# Tuning a minibinder against a Streptomyces DUF6262 protein

A tyrosine sits at the heart of this binding site, offering a broad ring to pack against and a hydroxyl for hydrogen bonds. It belongs to our target, a DUF6262 family protein from Streptomyces.

The target sequence, possibly one domain of the protein: MTSSSQRTAQALRARSQRTEAGLVRIKSVVDQLAKSGAPITVAAVARQADVSRTFLYEHAEARNLVAEAILRARGLRARTDQPSTTRWRRPGVNAHSTPRRP

The starting minibinder, 63 residues long: NNNNKKTTKIILILILLRFIREMFRTLRRAASSGGGSEETRRELATAAVFIANIARDLEEEEA

A model of the two together, with the target as the first chain:
Amino acid sequence: MTSSSQRTAQALRARSQRTEAGLVRIKSVVDQLAKSGAPITVAAVARQADVSRTFLYEHAEARNLVAEAILRARGLRARTDQPSTTRWRRPGVNAHSTPRRP
Amino acid sequence: NNNNKKTTKIILILILLRFIREMFRTLRRAASSGGGSEETRRELATAAVFIANIARDLEEEEA
């Protein structure tokens, strides 16, 4: 008698799995484009990763993957010796305060 | 057909407006916080990248 709740959870998992698969494909495509020196555009990534342009524009993680790849390619081409702007690393800082995973 | 192209164009324009709103929100936040940070620069650069890509896509839809 919890089938409505179960169907909803199943639908959410399926959607999440498709999203993760799309993100994996996007990561692969942007890496291939960067290595080959080809232009990285939303249209090219959408076509080669088999995801919609709408997904690339509206999904935050997908958007960030593409934007970071485009910006990194510009930076790598323009500046081969780009210095780190991190002035000094603090020895006591760690990620131990990360929330527990579900 | 023409209805499908018109719908696609409208969707791209709505997304473009969303990126422009994001840019204004980022600028407004930076003005309130007393200046631009590296995060602010990255957010603006990201928005500019997608505005340029949407403009390219809109040009193709008009062809």
């Amino acid at each position: 008698m919890t089938s409505s709740s179960q169907r909803t959870a199943q639908a959410l998992r399926a959607r999440s799995q498709r999203t993760e698969a799309g993100l994996v494909r996007i990561k692969s495509v942007v890496d291939q484009l960067a290595k080959s020196g080809a232009p990285i555009t939303v249209a090219a990534v959408a076509r080669q990763a088999d995801v919609s342009r709408t997904f690339l524009y509206e999904h935050a993680e997908a958007r960030n993957l593409v934007a970071e790849a485009i910006l990194r390619a510009r930076g790598l081409r323009a500046r081969t010796d780009q210095p780190s702007t991190t002035r000094w690393r603090r020895p006591g800082v760690n990620a131990h305060s990360t929330p527990r995973r579900p | 057909n023409n209805n499908n192209k018109k719908t696609t164009k409208i969707i791209l324009i709505l997304i473009l407006l969303r990126f422009i709103r994001e840019m204004f929100r980022t600028l407004r936040r930076a003005a309130s916080s007393g200046g631009g940070s590296e995060e602010t620069r990255r957010e603006l650069a990201t928005a500019a990248v997608f505005i340029a890509n949407i403009a390219r896509d809109l040009e193709e839809e008009e062809a």

That tyrosine is Tyr57, and two binder helices meet it. The target also presents nonpolar Val42, Ala67, Ile70 and Leu71, and charged Arg53, Glu58, Arg63 and Glu68.

Each step mutates the running best and is compared with it. All structures and changes in binding are predictions, not measurements.

## Step 1: F19W and A45E

Q: Do F19W and A45E favour binding or disfavour it?

A: They are predicted to disfavour it. On binder helix 1, Phe19 touches target Tyr57 and Arg63, while tryptophan keeps only Arg63. On helix 2, Glu45 still meets target Leu71 but puts a charge beside it. Either change could be responsible.

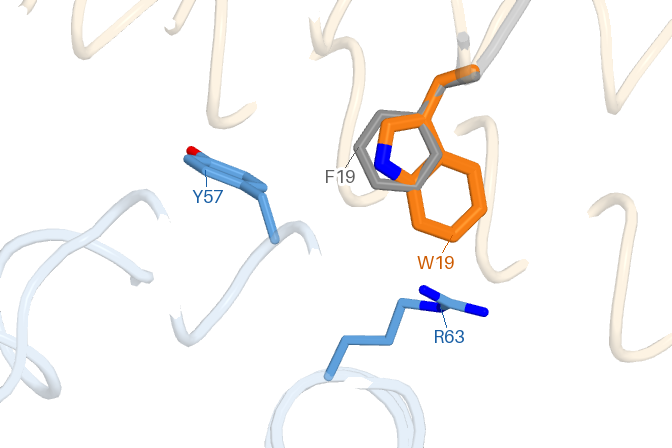
F19W near target Tyr57 and Arg63, with the old side chain gray, the new one orange and the target's residues blue. Throughout, dashed lines are the polar contacts of just the one model drawn; a bond that most other predictions lack is treated as absent in the text.

## Step 2: I54M

Q: Which direction does predicted binding move with I54M?

A: Sharply downward. Binder Ile54, on helix 2, rests against target Tyr57 and hydrogen-bonds to it through the backbone. The variant cannot be placed reliably, perhaps because methionine is too long here.

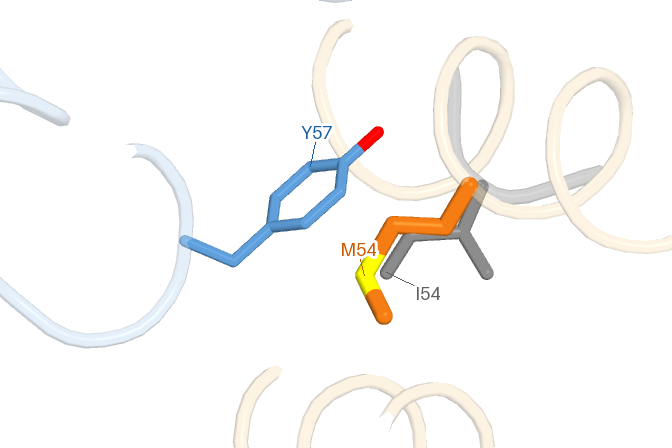
I54M beside target Tyr57.

## Step 3: F50M

Q: Is complex formation favoured or disfavoured by F50M?

A: Strongly favoured in the prediction, making this the running best. Binder Phe50, on helix 2, sits among target Val42, Tyr57, Arg63, Val66 and Ala67. Methionine keeps all but Val66, so its flexible chain may simply fit better than a rigid ring.

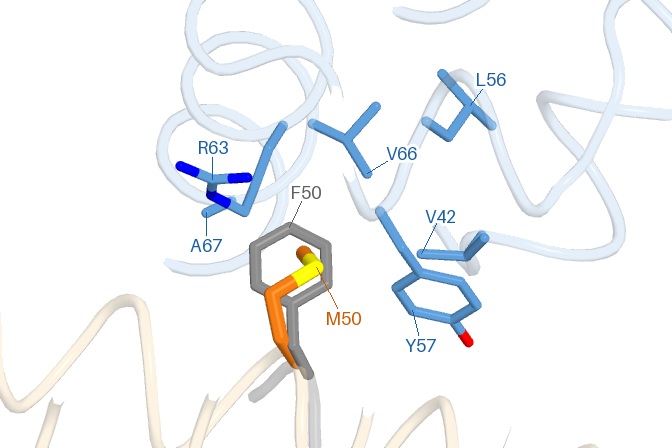
F50M among target Val42, Tyr57, Arg63, Val66 and Ala67.

## Step 4: A45M, V49A and N53D

Q: Where does the A45M, V49A and N53D variant land relative to the running best?

A: Far below it in predicted binding. Binder Met45 keeps target Leu71, but the shortened Ala49 loses target Ile70. Binder Asp53 still hydrogen-bonds to target Val42 and Tyr57, yet the backbone bonds from binder positions 53 and 54 to that tyrosine disappear. These effects cannot be separated.

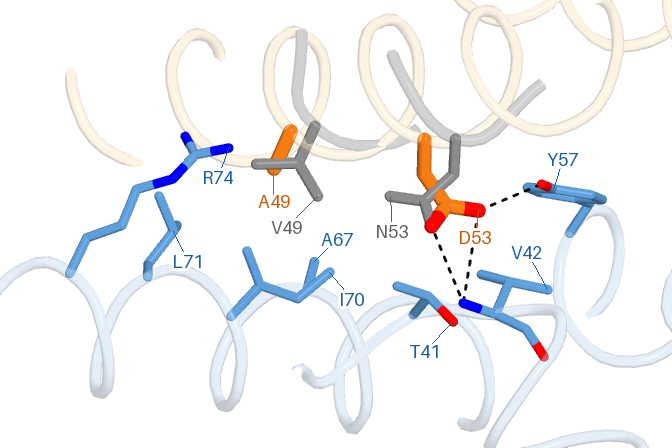
N53D and V49A near target Val42, Tyr57, Ile70 and Leu71.

## Step 5: N53T and D57Q

Q: Do N53T and D57Q favour binding or disfavour it?

A: They heavily disfavour predicted binding, leaving no trustworthy pose. Binder Asn53 hydrogen-bonds to the backbone of target Val42, while binder Asp57 pairs with target Arg53 and bonds to Tyr57. Threonine's shorter reach or glutamine's missing charge could break this network.

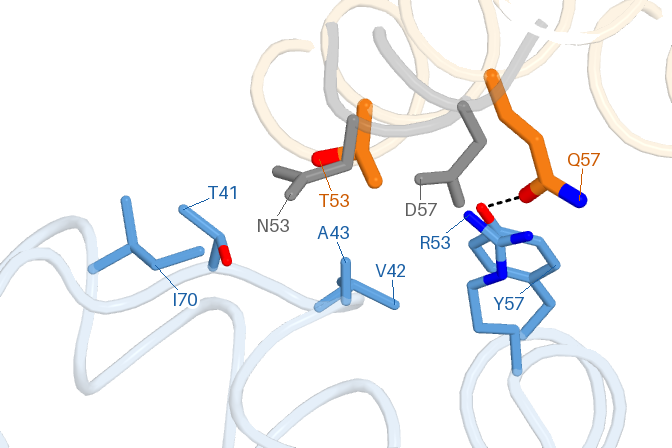
N53T and D57Q near target Val42, Arg53 and Tyr57.

## Step 6: A45V and N53F

Q: Which direction does binding move with A45V and N53F?

A: Far downward, as modelled. Binder Val45 retains target Leu71. Binder Phe53 touches target Thr41, Val42, Tyr57 and Ile70, but loses the hydrogen bond to Val42, and binder Val49 leaves Ile70. Extra packing seems a poor substitute for that bond, though A45V may contribute.

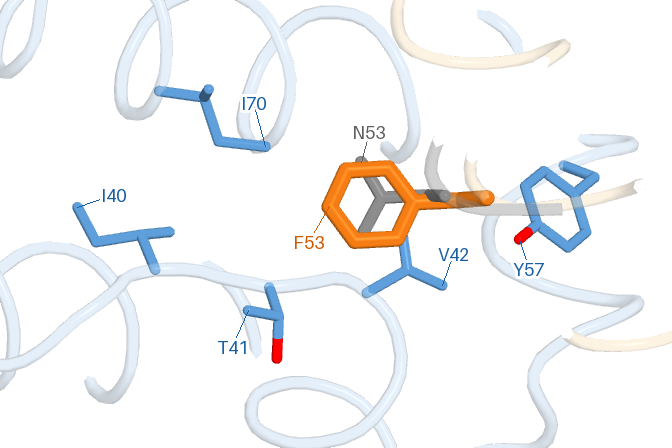
N53F among target Thr41, Val42, Tyr57 and Ile70.

## Step 7: F19A and D57N

Q: Is complex formation favoured or disfavoured by F19A and D57N?

A: Strongly disfavoured in the prediction, and no dependable complex emerges. Alanine removes the ring lying against target Tyr57 and Arg63, while asparagine removes the charge facing target Arg53. Both losses plausibly matter.

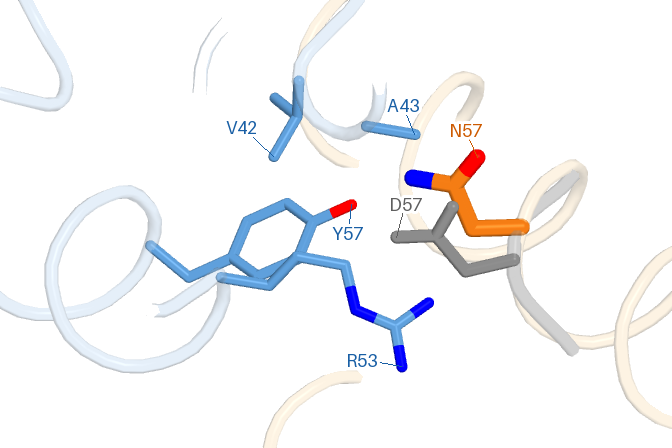
D57N near target Arg53 and Tyr57, with the variant laid onto the earlier design's pose.

## Step 8: I54V and D57F

Q: Where does the I54V and D57F variant land relative to the running best?

A: Far below it in computed binding, with its placement uncertain. Valine trims a side chain touching target Tyr57. Phenylalanine can supply neither aspartate's salt bridge to target Arg53 nor its hydrogen bond to Tyr57, a likely but unisolated cost.

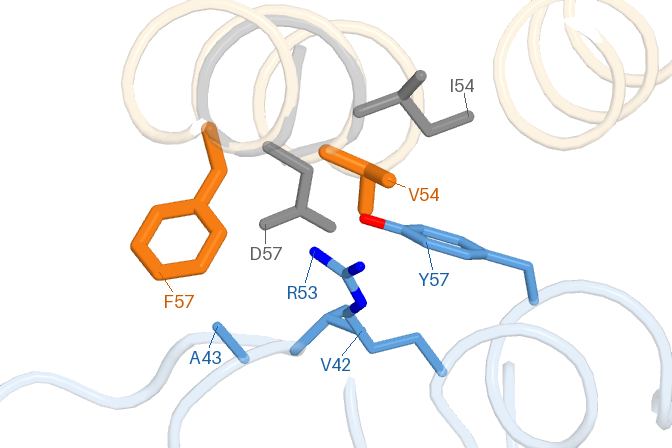
D57F and I54V near target Arg53 and Tyr57, with the variant laid onto the earlier design's pose.

## Step 9: T46I

Q: Does T46I favour predicted binding or disfavour it?

A: Neither, it seems, so it is not kept. Threonine and isoleucine both meet target Ala67 from helix 2, suggesting that the hydroxyl is dispensable. Binder Arg42 gains a salt bridge to target Glu68 without evident benefit.

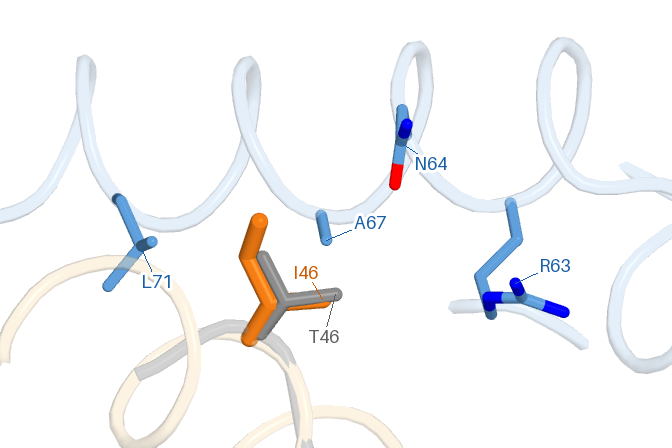
T46I beside target Ala67.

## Step 10: T46I and M50Q

Q: Which direction does predicted binding move with T46I and M50Q?

A: Steeply downward. Binder Gln50 hydrogen-bonds to target Asn64 but abandons Val42, Tyr57 and Ala67. Binder Ile46 now only grazes the target, and binder Asn53 and Ile54 lose hydrogen bonds. Since T46I alone is neutral, the likely culprit is polar glutamine in a largely nonpolar pocket.

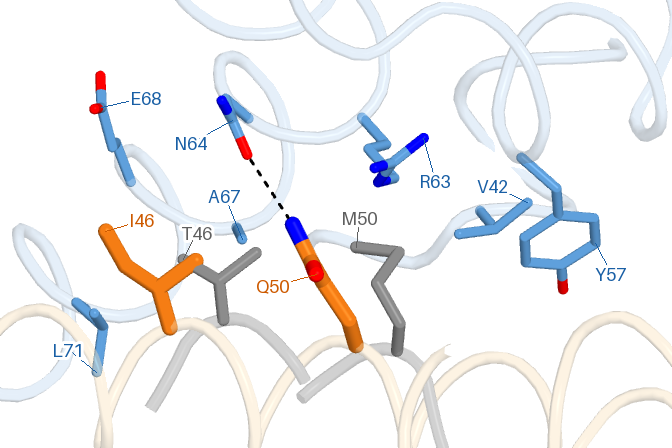
M50Q and T46I near target Val42, Tyr57, Asn64 and Ala67.

## Step 11: F19V

Q: Is complex formation favoured or disfavoured by F19V?

A: Disfavoured, the prediction says. Binder Phe19 reaches target Tyr57 and Arg63, whereas valine makes no lasting contact. It is hydrophobic but apparently too short.

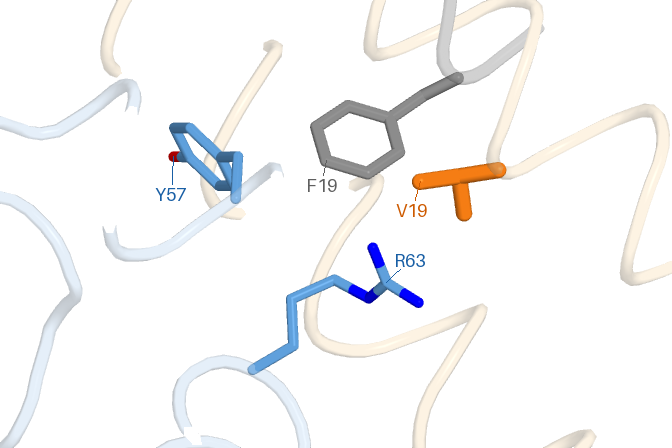
F19V near target Tyr57 and Arg63.

## Step 12: R42V, R56S and E61W

Q: Where does the R42V, R56S and E61W variant land relative to the running best?

A: Far below it in modelled binding. On binder helix 2, position 42 gains only a glancing contact with target Arg77, and position 56 loses one with target Thr41. The clearest loss is binder Glu61's salt bridge to target Arg53, though its share is unknown.

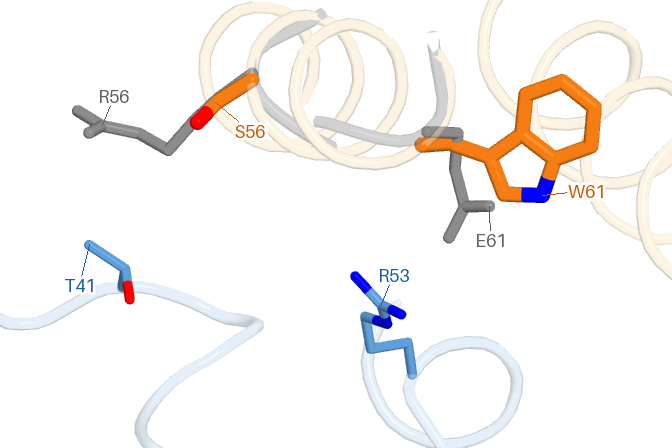
E61W and R56S near target Thr41 and Arg53.

## Step 13: T8R

Q: Does T8R favour predicted binding or disfavour it?

A: Apparently neither, and the running best stands. Binder Thr8, on helix 1, just brushes target Arg53. Arginine brings a like charge close without an evident penalty, perhaps because water screens it.

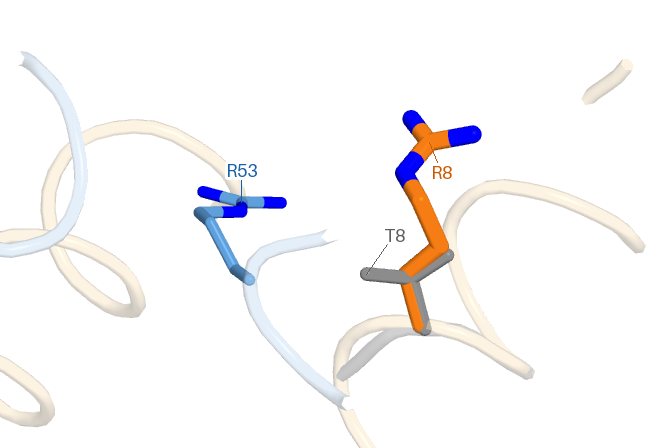
T8R near target Arg53, with the old binder laid onto the new pose.

## Step 14: L12Y, I15K and D57E

Q: Which direction does predicted binding move with L12Y, I15K and D57E?

A: A long way downward. Binder position 12 trades packing against target Tyr57 for a hydrogen bond to Arg53. Binder Lys15 pairs with target Glu58 but loses Thr54. Binder Glu57 keeps aspartate's partners, yet binder Asn53 loses its backbone bond to Tyr57. The longer side chains may disturb the central fit.

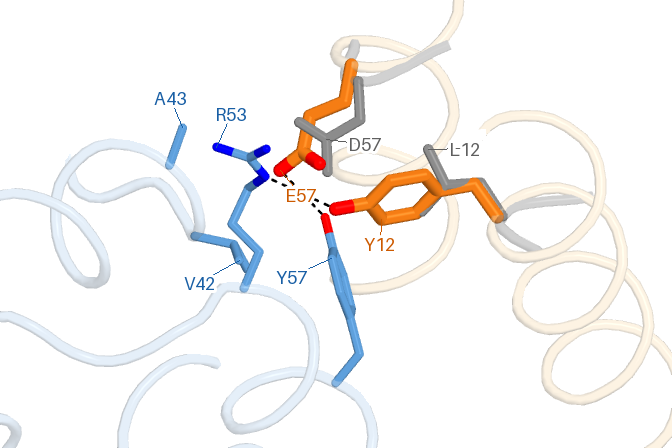
D57E and L12Y near target Arg53 and Tyr57, with the old binder laid onto the new pose.

## Step 15: T8R, E22R and A55L

Q: Is complex formation favoured or disfavoured by T8R, E22R and A55L?

A: Favoured in the prediction, and all three carry forward. Their own contacts don't explain it: binder Arg8 and Arg22 approach like charges, target Arg53 and Arg63, while position 55 still makes no lasting contact. Elsewhere, binder Thr46, Met50 and Arg56 gain packing against target Arg63, Val66 and Thr41 respectively, so the helices may settle differently.

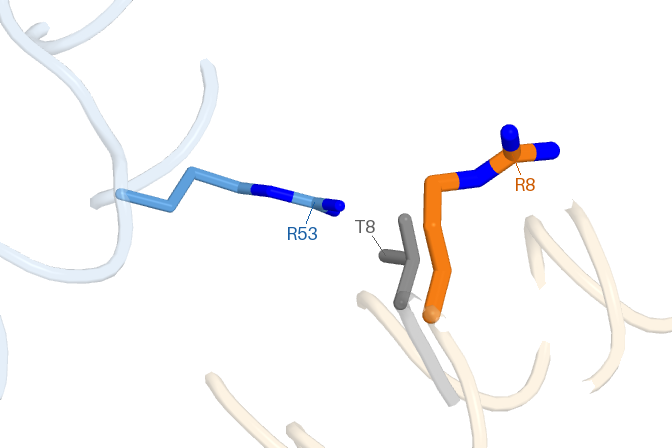
T8R beside target Arg53.

## Step 16: L12A

Q: Where does the L12A variant land relative to the running best?

A: Below it in predicted binding. Binder Leu12 only skims target Arg53 and Tyr57, and alanine loses even that. A new salt bridge from binder Glu60 to target Arg53 does not compensate. Leucine may shelter the interface edge or support the binder's fold.

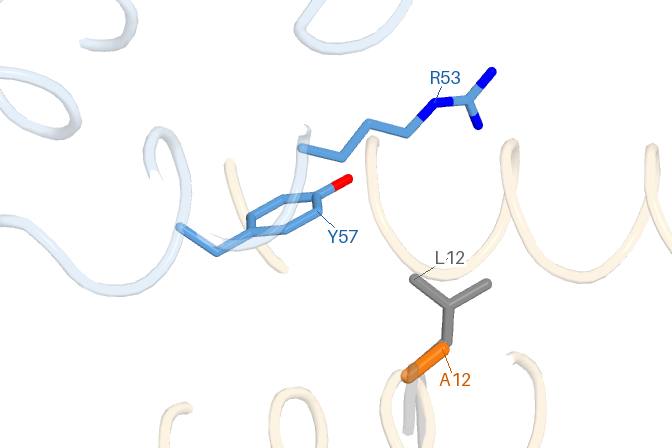
L12A near target Arg53 and Tyr57.

## Step 17: R18K and I54A

Q: Do R18K and I54A favour binding or disfavour it?

A: They favour predicted binding and join the running best. Binder Lys18 keeps the salt bridge to target Glu58 while nearing positive Arg63. Binder Ala54 preserves the packing and backbone bond with target Tyr57, and binder Met50 loses target Val66. These contacts show no obvious gain. Alanine may give the tyrosine more room, but neither mutation is tested alone.

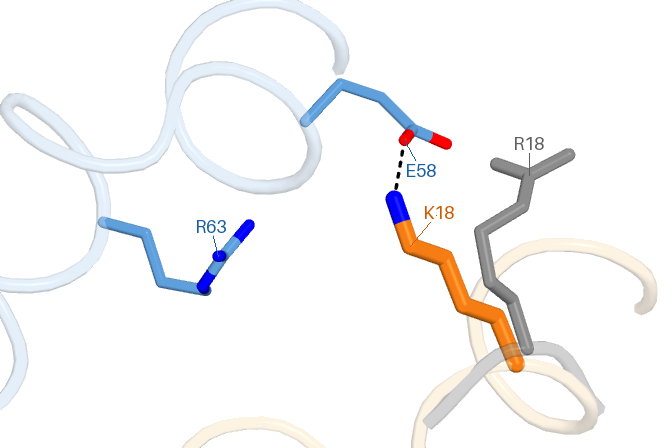
R18K near target Glu58 and Arg63.

## Step 18: T46I, A47H and E60D

Q: Which direction does computed binding move with T46I, A47H and E60D?

A: Downward. Binder position 46 still touches target Ala67, and binder positions 47 and 60 make no persistent target contact before or after. The contacts leave this drop unexplained.

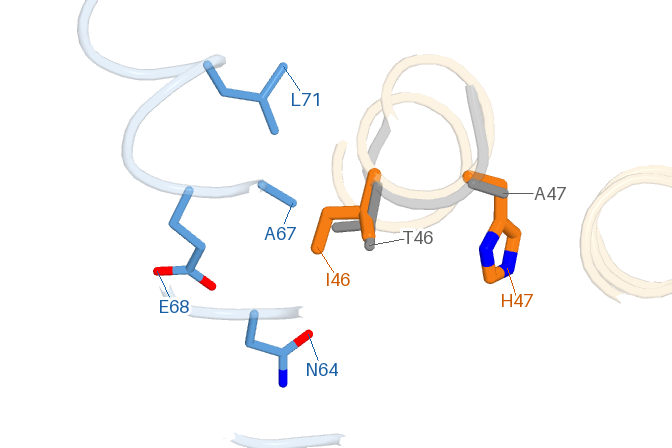
T46I and A47H near target Asn64 and Ala67.

## Step 19: F19L, R42S and T46I

Q: Is complex formation favoured or disfavoured by F19L, R42S and T46I?

A: Neither; predicted formation is about the same, so none is kept. Binder Leu19 holds target Tyr57 but releases Arg63, against which binder Arg22 now rests. Binder Ser42 loses a faint contact with target Glu68, and binder Ile46 keeps target Ala67. Binder Leu12 settles against target Arg53 as binder Arg56 leaves target Thr41. Gains and losses may cancel.

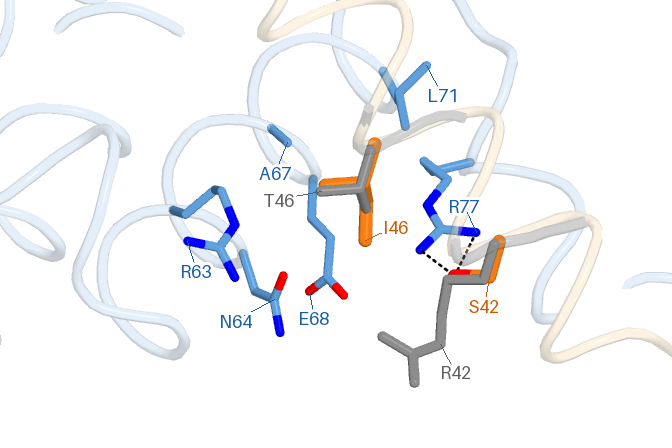
T46I and R42S near target Ala67 and Glu68.

## The overall best

The best design carries F50M from step 3, T8R, E22R and A55L from step 15, and R18K and I54A from step 17. Its predicted binding is far better than the starting design's, and its interface is modelled with confidence.

Its sequence: NNNNKKTRKIILILILLKFIRRMFRTLRRAASSGGGSEETRRELATAAVMIANALRDLEEEEA

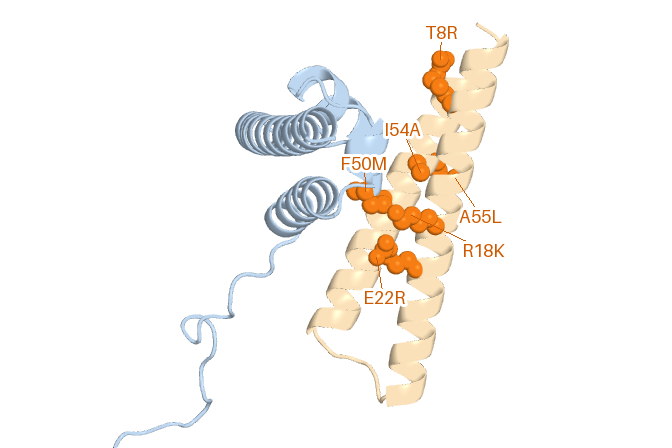
The final complex, with the target pale blue, the binder pale orange and side chains that differ from the start as orange spheres.

## What this target wants

The predictions favour a binder that surrounds target Tyr57. On helix 2, they prefer flexible, nonpolar methionine at position 50, the only improvement traced to a single mutation. They also favour binder Asn53 bonding to the backbone of target Val42, and binder Asp57 and Glu61 pairing with target Arg53, although these positions change only alongside others. Small alanine suits binder position 54, at least with Lys18, while binder Ala45, Thr46 and Val49 cover target Ala67, Ile70 and Leu71.

On helix 1, the favoured designs keep hydrophobic Leu12 and Ile15, and a positive residue at 18 facing target Glu58. Position 19 needs a nonpolar side chain that reaches target Tyr57: phenylalanine or, in one combination, leucine.

The predictions argue against methionine at binder position 54, glutamine at 50, short side chains at 12 or 19, and combinations that replace Asn53 or Asp57. Above all, they favour preserving the packing and hydrogen bonds around the target's tyrosine over adding salt bridges at the rim.